The target was a DUF1905 domain-containing protein.

Target sequence: MPWSFVTELIEWRGPAPFVFAPMPEEMSAELKEAARGLMYWGQVPVTAIIGATEFDTAVWPRDGRFLVPIKAVVQRAERVDVGDAVSVRLDVREDQLRD

Starting nanobody (VHH), with residues numbered sequentially along each chain: EVQLVESGGGVVQPGGSLRLSCAASYFSLRFYGLSWVRQAPGKGPEWVSYIFSDGDQIRYADSVKGRFTISRDNSKNTLYLQMNSLRPEDTALYYCAKPKGSDIEGDFDLSSQGTLVTVSS

Computed backbone of the complex, before any changes:
């Protein structure tokens, strides 16, 4: 099931900083409901597309939204960083969900 | 059922090396970041290292930088920790874990049972 949105890249700080693309709150609620009972541990495995770059990851729940981790190789390929607006497409990897 | 199973612990002299492995069953590691965590006798859990889902972003605790190397082989569904220049203070139960999602040092959704590493002269 494809999802598409535009968002601003953010940095989330823990012991090491990561770059994320936050999914809008309403879409996150829709995704959570669509994947209800099918998620391992509340994360949803996806294939994401930013620009011309396609990559596999899992979206992370935080504060009512799913966050898309943005790999360093993607950041380099698309020349994006924290604060940039990006268009994100997500396809849920249904083959990686619970049956 | 989904699980993580580690191996490779043992007893070594100071300055020695060990390589730990952690294999996942019934789920694919390639979507998830993973951590190594250790717990020394009488202490709480201490985060050691983290590796991103594709292996291109890696983090280490200051106490192990330059001595430990985390890696993964998604085609073998396995996480590794190469431990060099081991010290007595590295003695601990080592386990691999999948962070709960937002705090890689905090809660885990899944962890292995642990393998004992003893560094003694």
């Amino acid at each position: 099931m494809p999802w598409s949105f535009v968002t601003e890249l953010i940095e989330w700080r823990g012991p090491a900083p990561f770059v994320f693309a936050p999914m809008p709150e309403e879409m996150s609620a829709e995704l959570k409901e669509a994947a209800r009972g099918l998620m391992y541990w509340g994360q949803v495995p996806v294939t994401a597309i930013i620009g011309a770059t396609e990559f596999d990851t899992a979206v992370w729940p935080r504060d009512g939204r799913f966050l898309v981790p943005i790999k360093a190789v993607v950041q380099r390929a698309e020349r994006v960083d924290v604060g940039d607006a990006v268009s994100v497409r997500l396809d849920v990897r249904e083959d990686q969900l619970r049956d | 059922e989904v699980q993580l199973v580690e191996s490779g612990g043992g007893v070594v002299q100071p300055g020695g090396s060990l390589r730990l492995s952690c294999a996942a069953s019934y789920f694919s590691l390639r979507f998830y970041g993973l951590s190594w965590v250790r717990q020394a006798p009488g202490k709480g859990p201490e985060w050691v290292s983290y590796i991103f889902s594709d292996g291109d972003q890696i983090r280490y605790a200051d106490s192990v930088k330059g001595r430990f190397t985390i890696s993964r082989d998604n085609s073998k569904n396995t996480l590794y920790l190469q431990m060099n220049s081991l010290r007595p203070e590295d003695t601990a139960l080592y386990y691999c874990a999948k962070p709960k999602g937002s705090d890689i040092e905090g809660d885990f959704d899944l962890s292995s049972q642990g393998t004992l590493v003893t560094v003694s002269s």

All structures and binding effects described here were computed, not measured.

The first variant carried Y32I+D54E+D103F, and the model said it greatly weakened the interface. In the starting nanobody, Y32 lay against target W41, Q43 and A58, D54 formed a salt bridge with target K71, and D103 only grazed target W12 and R62. The variant could not be placed reliably on the target, so its contacts were unknown and no single change could be blamed. The starting sequence remained the working design.

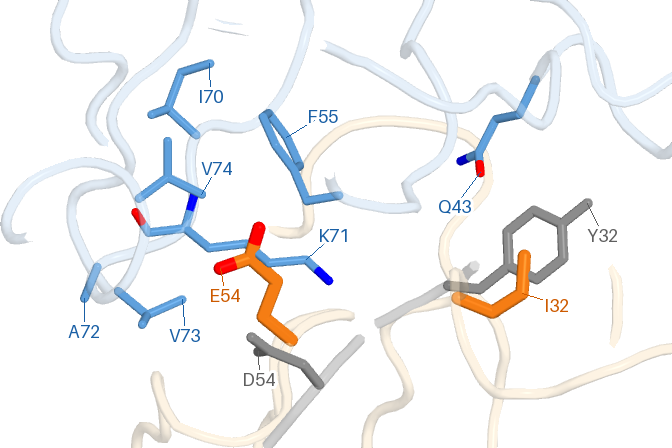
Y32I and D54E overlaid on the earlier pose near target Q43 and K71, with old side chains gray, new ones orange and target residues blue. Throughout, dashed lines are the polar contacts of just the one model drawn; the discussion ignores those that don't recur across predictions.

The computed verdict on Y50F+D54S was sharply reduced binding. Binder Y50 had rested on target F18, while binder D54 had paired with target K71. The changes removed a hydroxyl from the first and a negative charge from the second. Either loss could have mattered, and no trustworthy complex emerged to distinguish them. Neither change was kept.

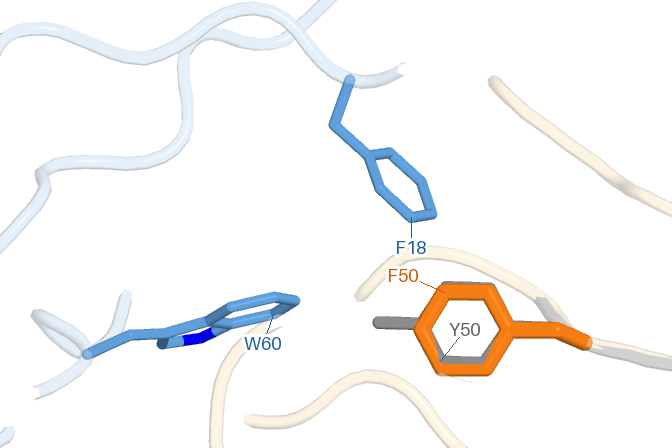
Y50F overlaid on the earlier pose beside target F18 and W60.

Predicted affinity after F31K+D54P+D103L was far lower, and the variant was dropped. Binder F31 had nestled among target P45, D56, T57, R93 and Q96, with a backbone hydrogen bond to target A58. Lysine would replace that broad ring with a positive charge near target R93, while proline at binder position 54 would remove the salt bridge and constrain the backbone. Both were plausible costs, but the binding mode was uncertain and the three changes could not be separated.

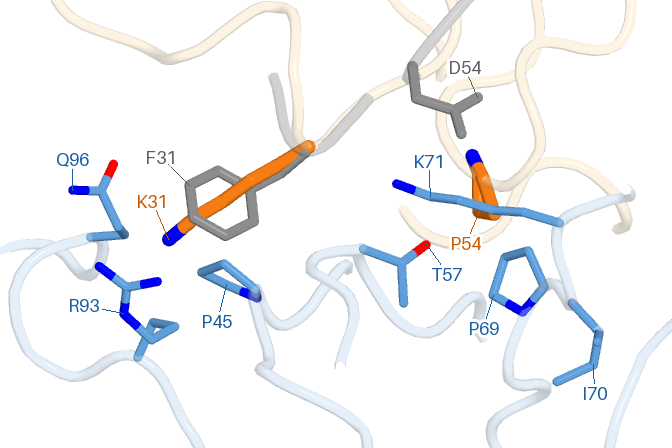
F31K and D54P overlaid on the earlier pose, with target P45, T57, K71, R93 and Q96.

Y32L on its own fell far short of the working design in predicted binding. The binder's tyrosine had contacted target W41, Q43 and A58, and with leucine there was no dependable placement. Leucine is hydrophobic but shorter and branched, which suggested that this site needed the flat ring, its hydroxyl or both. Y32 stayed.

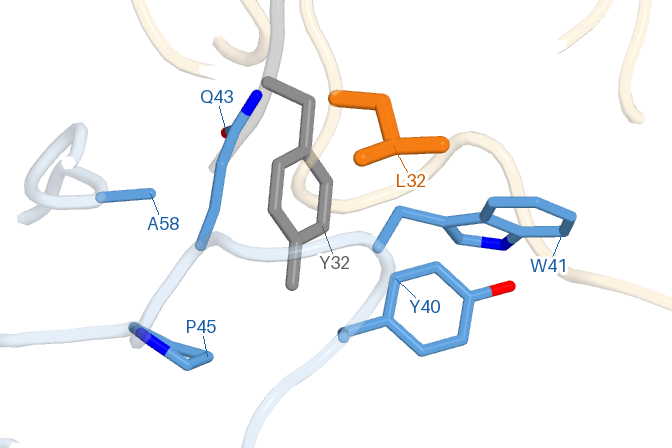
Y32L beside target W41, Q43 and A58.

The modelled interaction between the target and the I58T+S102P variant benefited greatly. Binder position 58 made no lasting target contact with either side chain. Binder S102 had only skimmed the surface, whereas P102 settled against target W12, F18, F20 and W60. The backbones of binder P99 and K100 also gained hydrogen bonds to target Q43, and binder I104 reached target A16, although binder F52 lost target P69.

Proline stiffens a loop and offers a nonpolar ring that fits well against aromatic faces. That made S102P the likelier contributor, though it was never tested alone. Both changes entered the working design.

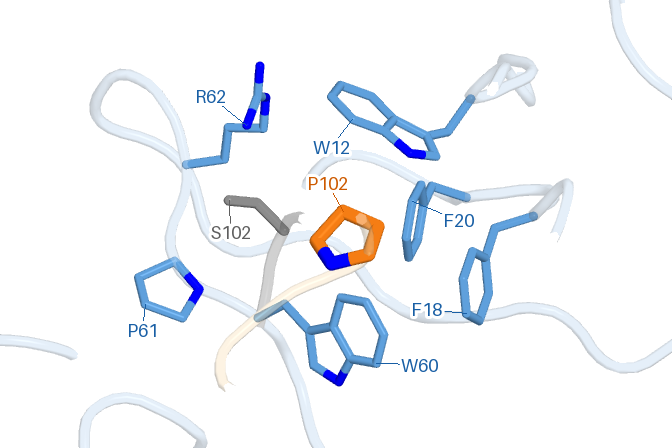
S102P among target W12, F18, F20 and W60.

The model said L34M left the interface about as strong as before. Neither leucine nor methionine at this binder position touched the target consistently. Contacts appeared elsewhere, from binder Y50 to target A16 and from binder L110 to target W41, but they brought no clear advantage, and the working design kept leucine.

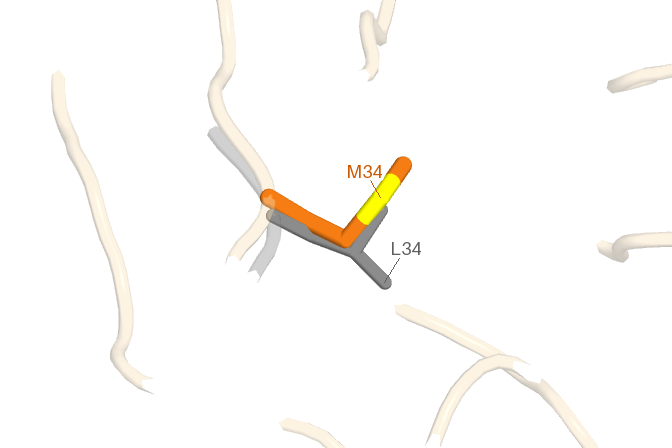
L34M, with no target residue close enough to be drawn.

For binder D56S, the computed verdict was essentially unchanged binding. In the working design this aspartate only brushed target K71, A72 and V73, and serine stayed at the fringe of K71, so there was probably little to lose. Binder W47 gained contact with target P15 and binder K98 a hydrogen bond to target Q43, without evident benefit. The change was not adopted.

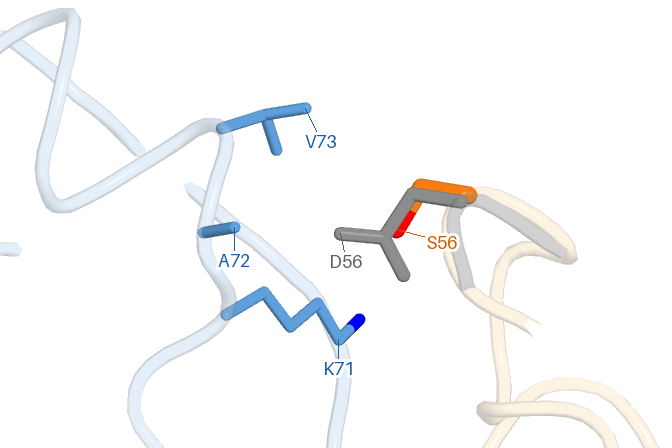
Binder D56S near target K71, A72 and V73.

Expected affinity after D54R fell steeply. Binder D54 had lain against target K71 in a salt bridge, and the arginine variant found no convincing position on the target. The charge reversal probably turned attraction into repulsion, with extra bulk perhaps adding to the cost. The aspartate was retained.

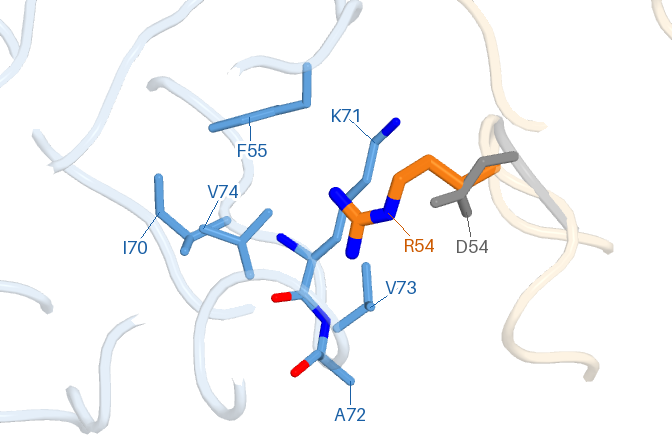
D54R overlaid on the earlier pose near target I70, K71 and A72.

Set against the working design, Y50F alone was predicted to perform far worse. The binder's new phenylalanine still met target F18 and also reached W60. Around it, binder P102 lost target F18, I104 lost target A16, and K100 lost its backbone hydrogen bond to target Q43, while new contacts formed with target P15, P17 and R62. This reshuffling did not readily explain so large a drop, since the tyrosine's hydroxyl had shown no hydrogen bond to the target. Y50 stayed.

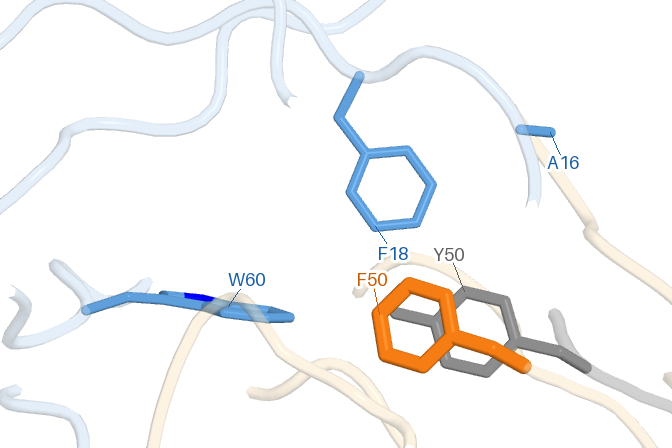
Y50F with target A16, F18 and W60.

With I104P, the predicted interaction suffered. Binder I104 had covered target P15 and A16, but proline held only A16. Binder R59 also lost target A16, and binder E105 lost target P15. The shorter, more rigid residue apparently followed this target loop less well, and isoleucine was kept.

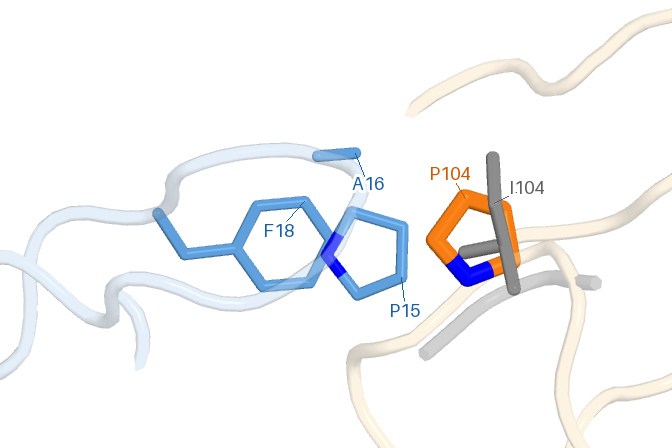
I104P beside target P15, A16 and F18.

According to the model, K98S strengthened the interface. Binder K98 had leaned on target W41, and serine preserved that contact while adding a hydrogen bond to target Q43. Binder Q3 and F27 now met target Y40, and binder L4 met target W41. In exchange, binder V2 left target Y40 and binder K100 lost its backbone bond to target Q43. A small, neutral side chain may have let this target loop settle closer. K98S joined the working design.

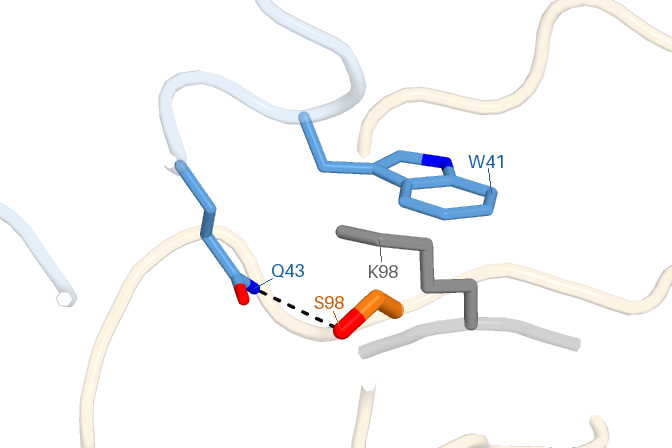
K98S with target W41 and Q43.

The modelled verdict on S98D was much weaker binding. The binder's aspartate still touched target W41 but made no hydrogen bond to Q43. Binder Q3, S28 and A97 lost their respective contacts with target Y40, Q96 and W41, and gains elsewhere did not compensate. Serine had now outperformed residues of both charges, suggesting a preference for a compact, uncharged hydrogen-bonding group, and it stayed.

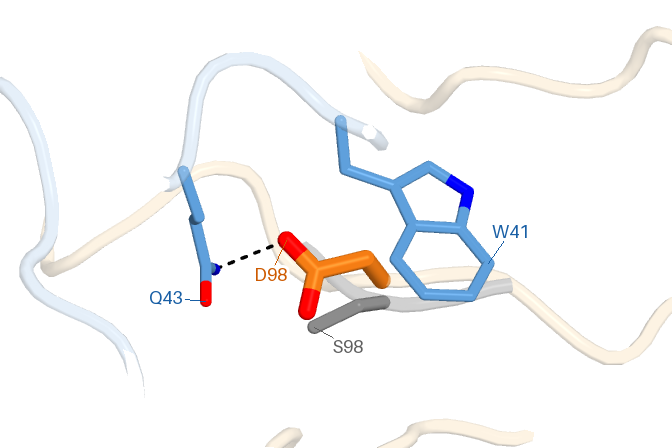
S98D with target W41 and Q43.

Predicted affinity after L34M, tried again with S98 present, was about the same. This time binder L34 lay just within reach of target W41, and methionine made fuller contact. Binder I104 gained target W60, while binder P102 lost target F18. The gains and loss may have balanced, and the working design did not change.

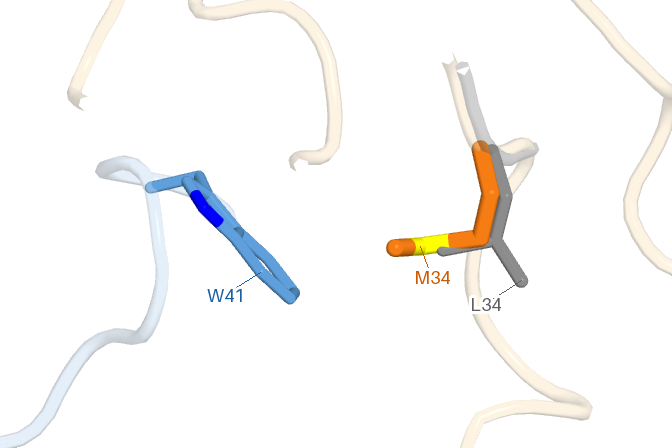
L34M beside target W41.

Y32S stood far below the working design in computed binding and was discarded. It removed the binder ring that had lain against target W41, Q43 and A58, leaving no reliable bound arrangement. Neither a small hydroxyl-bearing residue nor the earlier leucine could stand in for tyrosine, which pointed to the size and shape of the aromatic side chain.

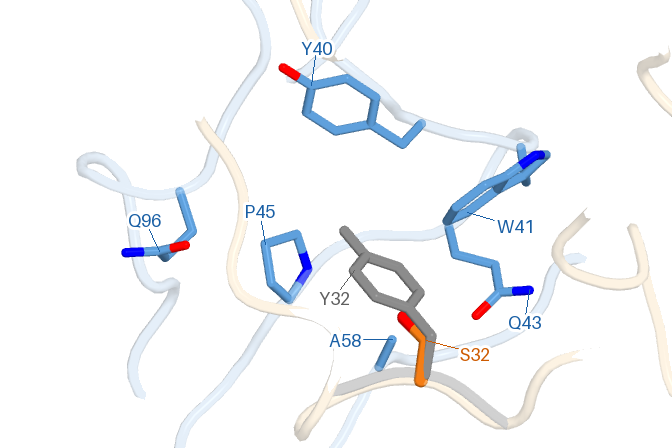
Y32S overlaid on the earlier pose near target W41, Q43 and A58.

The predicted interaction with the L34M+F52D+S53T variant benefited. Binder F52 had touched target F18, whereas D52 formed a salt bridge with target K71, and binder D54 regained its own bridge to that lysine. Binder T53 gave up the hydrogen bond that serine had made to K71. Binder M34 pressed against target W41, I104 gained target W60, and P102 traded target F18 for L67.

Extra negative charge around the lysine was a reasonable explanation, especially as L34M alone had been neutral. Still, F52D was never isolated, so the gain belonged to the set, and all three changes were carried forward.

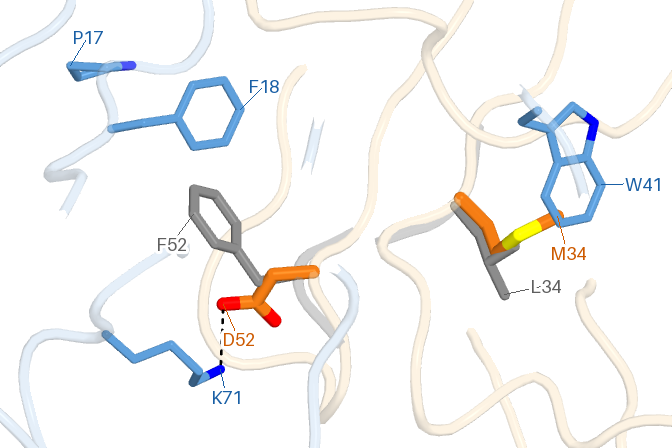
F52D and L34M with target F18, W41 and K71.

The model said E105R left the interface intact, with no clear gain or loss. Glutamate and arginine at this binder position both rested against target P15. That contact probably relied on the backbone or the nonpolar stem they share, making charge unimportant. E105 was retained.

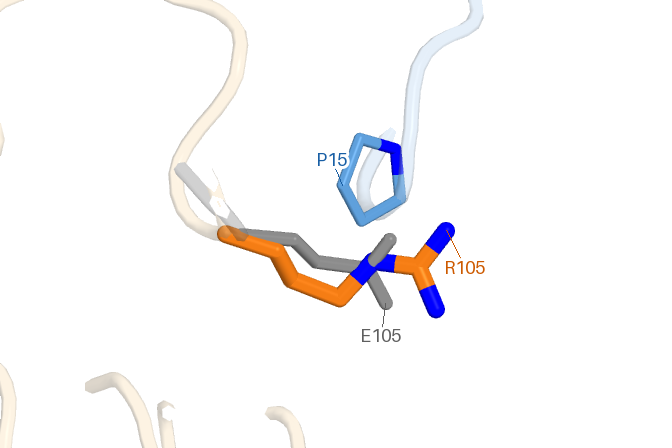
E105R beside target P15.

The best design overall carried L34M+F52D+S53T+I58T+K98S+S102P. It was predicted to bind far better than the start, with a confidently modelled interface.

Final sequence: EVQLVESGGGVVQPGGSLRLSCAASYFSLRFYGMSWVRQAPGKGPEWVSYIDTDGDQTRYADSVKGRFTISRDNSKNTLYLQMNSLRPEDTALYYCASPKGPDIEGDFDLSSQGTLVTVSS

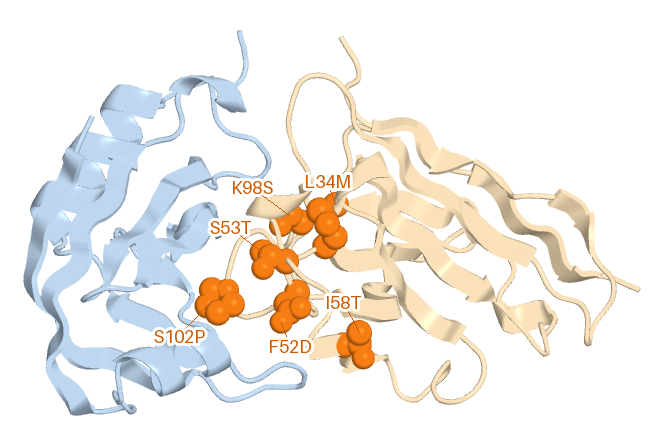
The whole final complex, with the target pale blue, the binder pale orange and side chains that differ from the start as orange spheres.

The predictions favored a binder that fitted closely against the target's aromatic residues. Binder P102 supplied a compact ring against target W12, F20 and W60, alongside tyrosine at binder position 50 on target F18 and W60, and the branched, hydrophobic I104 reaching target P15. Around target W41 and Q43, the preferred binder residues were tyrosine at 32 and a small, neutral serine at 98. Binder F31 covered the patch around target P45 and T57, though its role was never tested alone. Target K71 appeared to suit acidic partners: binder D52, D54 and D56 all paired with it in the final model, although D56 had been replaceable earlier.

The predictions disfavored smaller, nonaromatic residues at binder position 32, loss of the hydroxyl at 50, a positive charge at 54, lysine or aspartate at 98, and proline at 104. They were tolerant of leucine or methionine at 34 and of either charge at 105.